Tuning a minibinder against the translation inhibitor RaiA

The target is the ribosome-associated translation inhibitor RaiA from the Bacteroidota/Chlorobiota group.

Target sequence: MQLRITARHFHAPEELQAHIRERIQALTRFYDGITSAHVVLTKRNGPTGGRHAEVILNVYRQQLTAEASAPTHQEAVDRCAEHLRRQLLKYKDKLRSVQQQAHR

Starting design: SKKKLLKIYKKMLKIVNAEIDIVLDMLGIVPKAFPGNGDVTINENGEVEEPLTPEEAKELYDFLNKEYGKAYKKYKKIVKKIKELEQ

Folding the sequences together gives this model.
């Protein structure tokens, strides 16, 4: 799986890059057909706080996306990964249904 | 008391969040000489897709990497303690 990390207007620190790599690569255990992932990090300041993450996964013929805000980018990415875990399981079930219909 | 201790840890959390904000803001200085819109993209090999600025920016980045790691480690410890006190 190809992984790209884009930090808007800052250079993502290495600890954050390592966290993202670990969490996003772990998604392959729910579906091994992920071809690429793109994580976009945005600094958000102010009293509502929060760091923002968007995660875009490419699978066969489809993109799966999630976004979240949290007190740290690590937590935002963790929330995105949980959302994507559920989407990957649904996508995998959809593929199994289509394959069964094509063989019948 | 548990309530008094929780108040202290929540104040510490506010301080460490401010520290992380400062480090992230300083990490925004690093790409200023970087061509384009100031975004930094890292590929699957861990390489920046466009070269970073001169050696001085590299030294600043290396320093800020360490500072971010220290602050995030403090953040995790404080959050863990707050969760324990709220149980």
């Amino acid at each position: 799986m190809q992984l790209r990390i884009t930090a808007r207007h800052f250079h993502a620190p290495e600890e954050l890059q390592a966290h993202i790599r670990e969490r996003i690569q772990a998604l392959t255990r729910f579906y091994d057909g992920i071809t690429s992932a793109h994580v976009v990090l945005t600094k958000r300041n102010g009293p509502t706080g929060g760091r923002h993450a968007e995660v875009i996964l490419n699978v066969y013929r489809q993109q799966l996306t999630a976004e979240a805000s949290a007190p740290t980018h690590q937590e935002a990415v963790d929330r995105c990964a949980e959302h994507l875990r559920r989407q990957l399981l649904k996508y995998k079930d959809k593929l199994r249904s289509v394959q069964q219909q094509a063989h019948r | 008391s548990k309530k008094k201790l929780l108040k202290i840890y929540k104040k510490m959390l506010k301080i460490v969040n401010a520290e992380i904000d400062i480090v992230l803001d300083m990490l925004g200085i690093v790409p200023k000489a970087f061509p384009g819109n100031g975004d930094v993209t890292i590929n699957e090999n861990g390489e920046v897709e466009e070269p970073l600025t001169p050696e001085e920016a590299k030294e600043l980045y290396d320093f800020l990497n360490k500072e971010y790691g220290k602050a995030y480690k403090k953040y995790k410890k404080i959050v863990k303690k707050i969760k324990e006190l709220e149980q």

The design is an 87-residue minibinder with two helices joined by a long loop. Its first helix lies against the target's Phe10 and forms salt bridges with Lys43 and Arg51. The loop makes backbone hydrogen bonds along the target's N-terminal stretch, and the second helix runs from the target's His11 and Pro13 to Gln74 and Glu75. All structures and binding effects described here are computed, not measured. Each mutant is built on the current lead, initially the starting design, and compared with it.

1. Ile20Ala/Asn43Gly/Tyr68Leu changes two binder residues that only graze the target, at Arg51 and Leu3 respectively, and a tyrosine that rests on target Pro13 and hydrogen-bonds to Gln74. The mutant ranks worse, with no reliable binding pose. Leucine cannot make that hydrogen bond, which may matter, but the three effects cannot be separated.

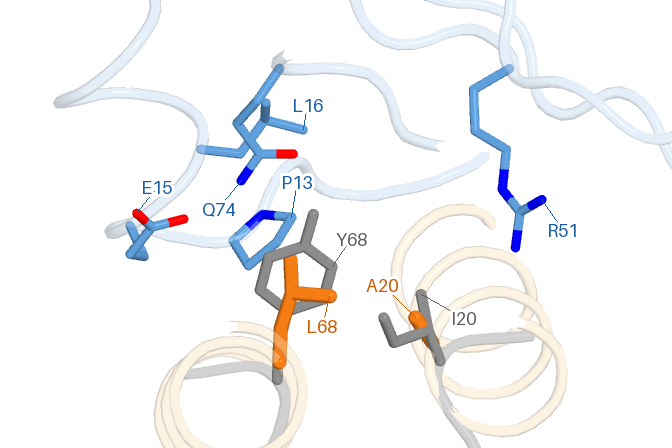
Tyr68Leu and Ile20Ala are overlaid on the earlier pose near target Pro13, Arg51 and Gln74, with old side chains gray, new ones orange and target residues blue. The close-ups each come from a single predicted structure, whose polar contacts are dashed; a bond that most other predictions lack is treated as absent in the text.

2. In Leu27Asp/Val48Phe/Tyr72His, the outgoing leucine packs against target Phe10 and Pro13, the valine brushes His11, and the tyrosine touches Glu15, Thr72 and Gln74. Predicted binding is weaker, and the binder's placement becomes uncertain. A charge beside the nonpolar Phe10 and Pro13 is one plausible cost.

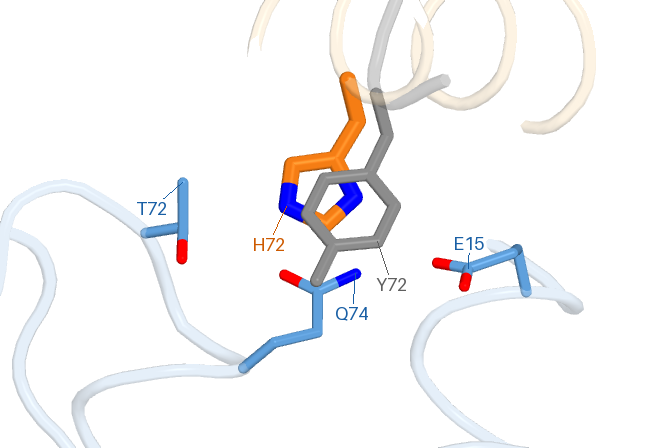
Tyr72His is overlaid on the earlier pose beside target Glu15, Thr72 and Gln74.

3. Glu44Asp/Tyr72Leu/Tyr75Asn shortens a loop residue that meets target Gln2 and Leu3 and replaces two second-helix tyrosines, which together cover Glu15, Thr72, Gln74 and Glu75. This is a poorer predicted binder, without a dependable pose. Losing both rings may leave too little surface against the target's helices.

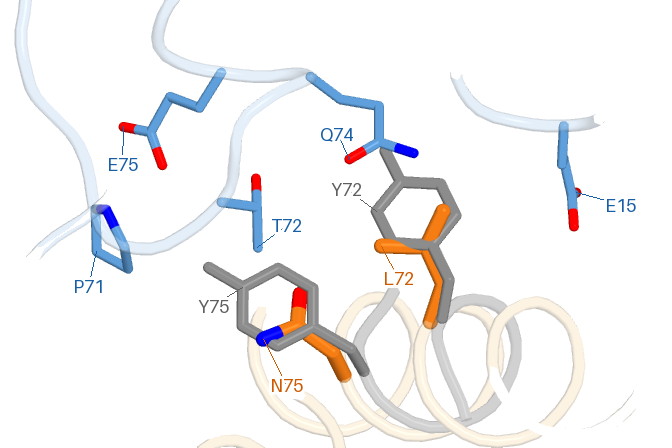
Tyr72Leu and Tyr75Asn are shown with target Glu15, Thr72, Gln74 and Glu75.

4. Next comes Val40Gln/Glu44Leu/Asn65Asp. Binder Val40 packs against target Phe10 and His11, Glu44 pairs with the backbone of Leu3, and Asn65 hydrogen-bonds to the backbone of Glu14. The combination is predicted to be damaging, and no trustworthy pose emerges. Possibly glutamine is too polar for its spot, or aspartate is repelled by the target's Glu14.

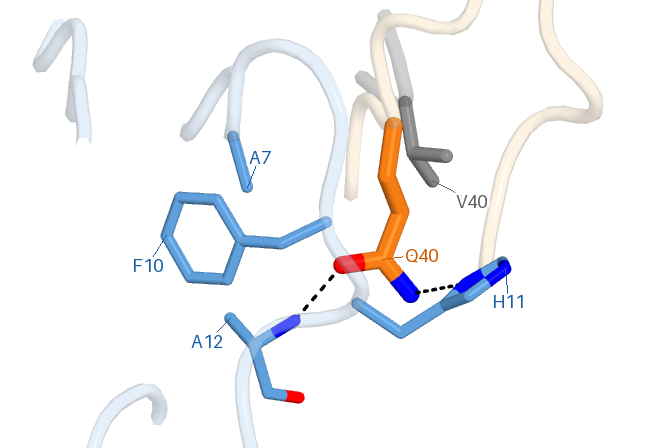
Val40Gln appears beside target Ala7, Phe10, His11 and Ala12.

5. Leu24Met/Pro31Tyr/Asn65Ser alters a leucine lying against target Phe10 and Arg51, a proline touching Phe10, and the asparagine at Glu14. Predicted binding is much stronger, and this mutant becomes the current lead. Binder Met24 stays on Phe10, Tyr31 spreads across His9, Phe10 and His11, and Ser65 keeps the hydrogen bond to Glu14 while touching Pro13. Broader coverage of the target's ring-rich loop is an appealing explanation, though no single mutation can take the credit.

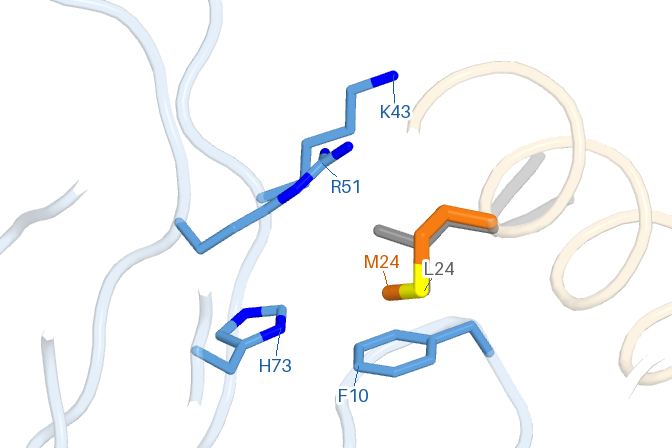
Leu24Met is shown among target Phe10, Lys43, Arg51 and His73.

6. Met24Leu/Tyr68Val/Tyr72Asn restores the leucine facing target Phe10 and replaces the tyrosines that contact Pro13, Glu15, Thr72 and Gln74. The result ranks far worse and cannot be placed with confidence. Leucine already packed here in the starting design, so the missing rings are the likelier culprits.

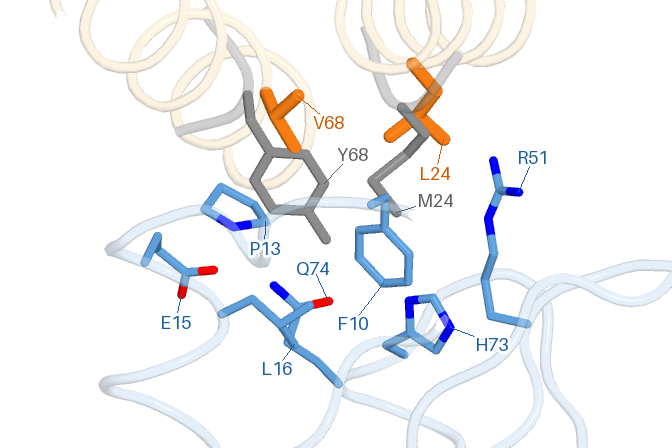
Met24Leu and Tyr68Val are overlaid on the earlier pose near target Phe10, Pro13 and Gln74.

7. Tyr75Trp changes only the second-helix tyrosine that packs against target Thr72 and Glu75 and hydrogen-bonds to the latter. It is predicted to be highly advantageous and joins the current lead. The tryptophan contacts target His19, Gln74 and Glu75, while binder Asn17 settles against Pro71 and Thr72, and Ile20 against Thr72. Some packing on Pro13 and Gln74 is lost elsewhere. The larger ring probably spans the target's two helices better, outweighing the lost hydrogen bond.

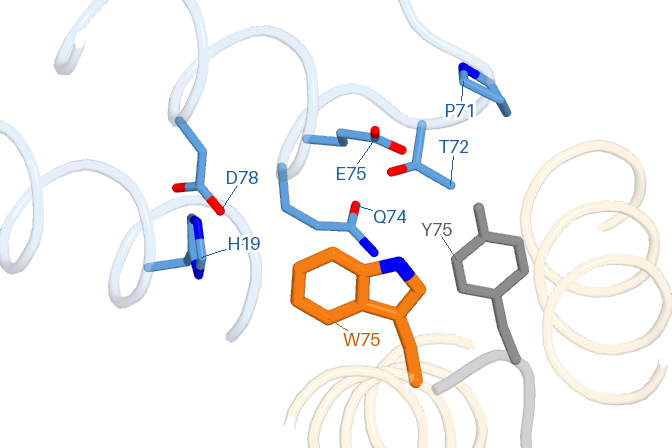
Tyr75Trp is shown with target His19, Thr72, Gln74 and Glu75.

8. Asp21Tyr replaces a first-helix aspartate that holds target Arg51 through a salt bridge and a backbone hydrogen bond. Predicted binding is sharply reduced. The tyrosine keeps the hydrogen bond and packs against Gly50 and Arg51, but the salt bridge is gone. A bulky, uncharged ring may fit this polar spot poorly.

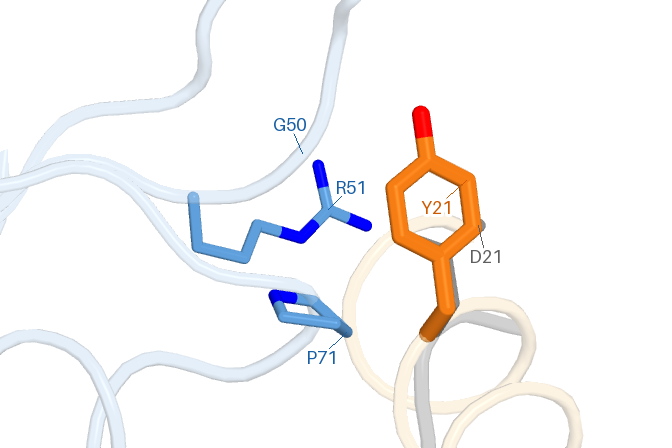
Asp21Tyr appears next to target Gly50, Arg51 and Pro71.

9. Leu27Asp/Ser65Glu/Lys73Phe swaps a leucine resting on target Pro13, a serine now only skimming Pro13 and Glu14, and a lysine at the fringe of Glu15. It is a much poorer predicted binder, with an unresolved pose. As in mutant 2, aspartate would face a nonpolar patch, and the new glutamate may also repel the target's Glu14 and Glu15.

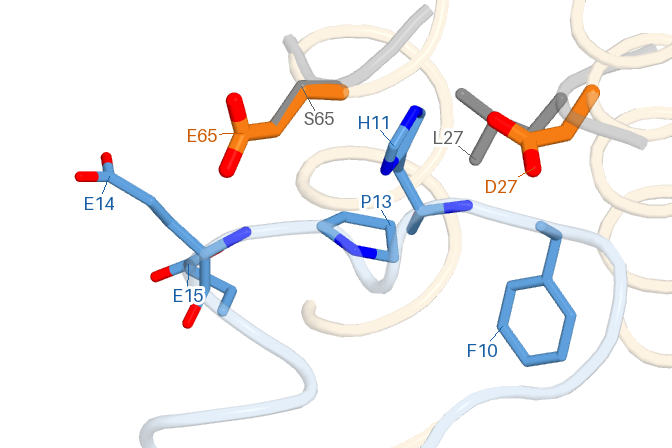
Leu27Asp and Ser65Glu are overlaid on the earlier pose along target Phe10, Pro13, Glu14 and Glu15.

10. Met24Phe/Tyr61Met/Gly69Asn involves the methionine on target Phe10 and Pro13, a tyrosine that packs against His11 and hydrogen-bonds to the Ala12 backbone, and a glycine near Glu15. Predicted binding is essentially unchanged, so the current lead stays. Binder Phe24 reaches Phe10, Leu16, Arg51, Thr72 and His73, and Asn69 touches Glu15. Met61 keeps His11 but loses the hydrogen bond, so gains and losses may cancel.

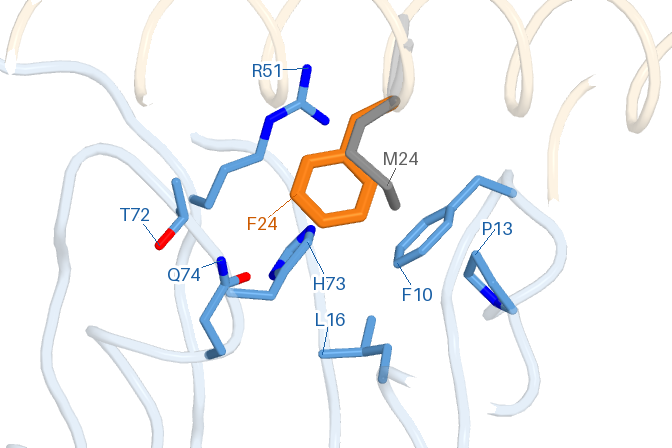
Met24Phe is shown amid target Phe10, Leu16, Arg51, Thr72 and His73.

11. Asp21Gln returns to the aspartate paired with target Arg51. The mutation is predicted to be tolerated, ranking about level with the current lead, and is not carried forward. Glutamine packs against Arg51 and hydrogen-bonds to the backbone of target Pro71. The salt bridge therefore seems replaceable, suggesting that tyrosine's trouble in mutant 8 goes beyond lost charge.

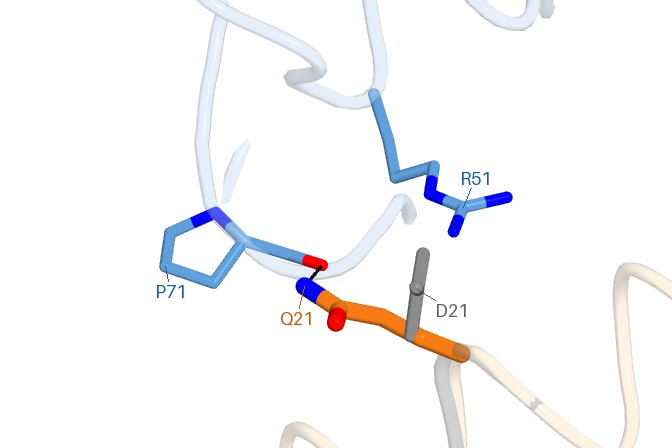
Asp21Gln appears with target Arg51 and Pro71.

12. Trp75Phe puts a smaller aromatic in place of the tryptophan lying against target His19, Gln74 and Glu75. Predicted binding is far weaker. Phenylalanine touches only Thr72, and binder Asn17 and Ile20 lose their packing at Pro71 and Thr72, despite new first-helix contacts with Arg51 and His73. With tyrosine also ranking below tryptophan, the reach of the double ring appears to matter.

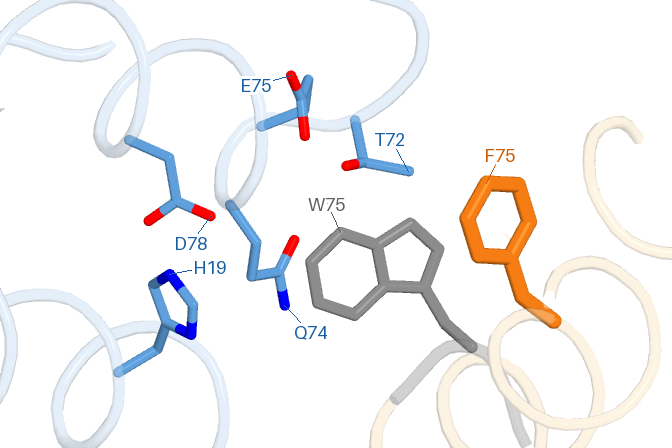
Trp75Phe is shown with target His19, Thr72, Gln74 and Glu75.

13. Gly28Asp adds a side chain where the first helix passes target His9 and Phe10 with hardly any contact. The mutant ranks much worse. The aspartate packs against target Lys43 and forms a salt bridge with it, so its contacts do not explain the drop. Crowding, or repulsion from binder Asp25 a turn away, might be responsible.

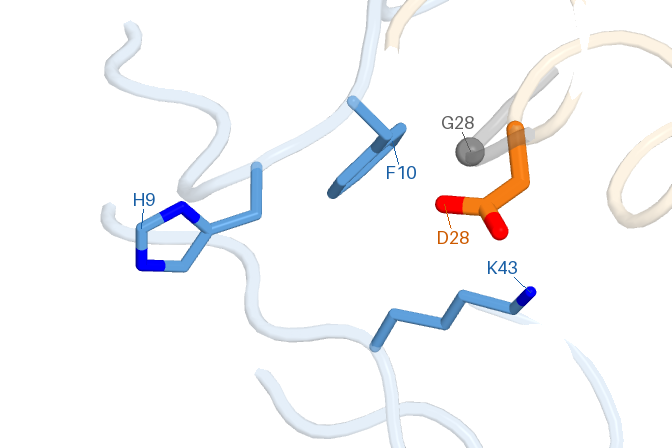
Gly28Asp appears near target His9, Phe10 and Lys43.

14. Met24Glu/Lys32Glu/Tyr61Gln changes the methionine on target Phe10 and Pro13, a lysine grazing His9, and the tyrosine at His11 and Ala12. Predicted binding is reduced. Binder Glu24 still touches Phe10 and gains a salt bridge to Arg51 and a hydrogen bond to His73, while Glu32 hydrogen-bonds to His9. However, Gln61 lacks the bond to Ala12, and Tyr68 slips off Glu15. The new polar links may not repay the cost of holding a charge against Phe10.

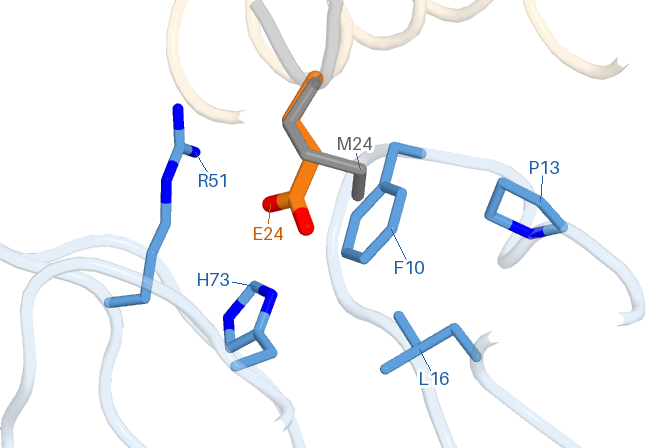
Met24Glu is shown among target Phe10, Pro13, Arg51 and His73.

15. Asp21Glu/Ser65Ala/Tyr68His alters the partner of target Arg51, the serine near Pro13 and Glu14, and the tyrosine that packs against Pro13, Glu15 and Leu16 and hydrogen-bonds to Gln74. The set is predicted to be severely damaging. None of the new residues holds a consistent target contact, and binder Trp75 loses Glu75. Histidine may be too small to stand in for tyrosine, though the other mutations could contribute.

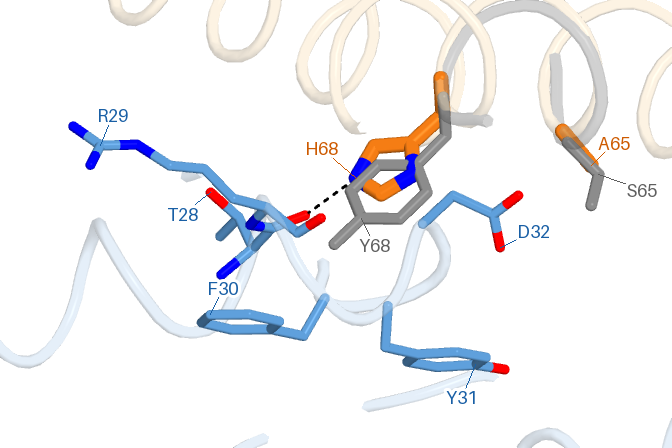
Tyr68His and Ser65Ala are shown with the old binder overlaid on the new pose, near the target's Thr28, Arg29, Phe30, Tyr31 and Asp32.

16. Tyr68Ile changes that same tyrosine, between target Pro13 and Gln74, on its own. It ranks far worse, and no convincing pose is found. Isoleucine has neither ring nor hydroxyl, so it probably cannot both cover Pro13 and reach Gln74. This fits the poorer predictions for mutants carrying leucine, valine or histidine here.

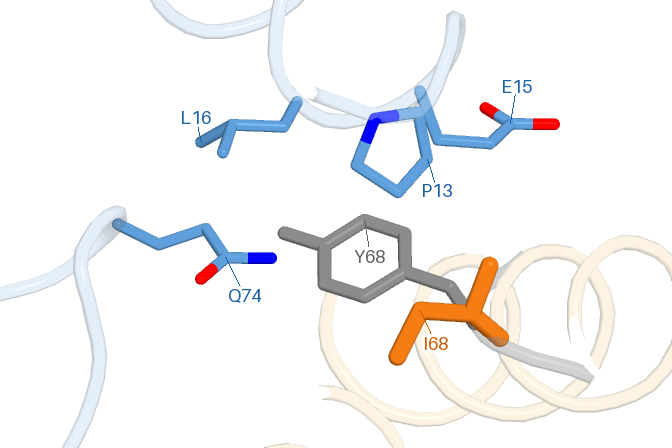
Tyr68Ile is shown with target Pro13, Glu15, Leu16 and Gln74.

The best design overall is mutant 7, carrying Leu24Met/Pro31Tyr/Asn65Ser/Tyr75Trp. It is a far better predicted binder than the starting design, with a confidently modelled interface formed by its two helices.

Final design: SKKKLLKIYKKMLKIVNAEIDIVMDMLGIVYKAFPGNGDVTINENGEVEEPLTPEEAKELYDFLSKEYGKAYKKWKKIVKKIKELEQ

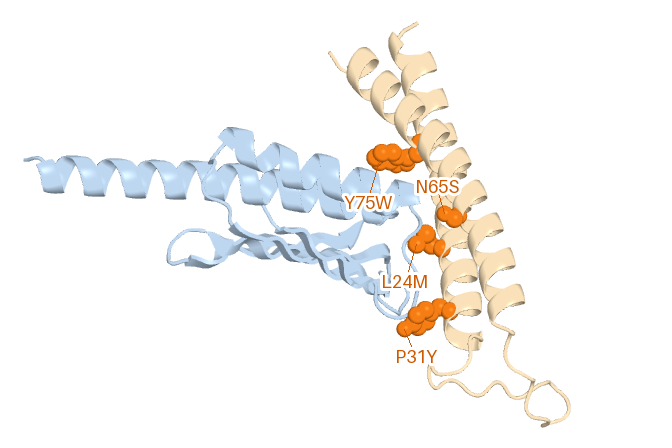
The whole final complex shows the target in pale blue and the binder in pale orange, with side chains that differ from the start as orange spheres.

Against this target, the predictions favor large aromatics on the binder's second helix. The firmest evidence is for tryptophan at 75, against target His19, Gln74 and Glu75, and tyrosine at 68, linking Pro13 to Gln74. Binder Tyr72, beside target Glu15, His19 and Gln74, and Tyr61, at His11 and Ala12, also look worth keeping, although they are only ever changed in combination.

On the first helix, the predictions favor covering the target's loop from His9 to Pro13 with methionine or perhaps phenylalanine at 24, leucine at 27 and tyrosine at 31. Beside that patch, binder Asp25 pairs with target Lys43 and Arg51, and position 21 suits aspartate or glutamine.

They disfavor smaller side chains at 68 and 75, tyrosine at 21, aspartate in place of Gly28 and, less certainly, acidic residues at 24 and 27. An extra salt bridge does not by itself mean stronger predicted binding.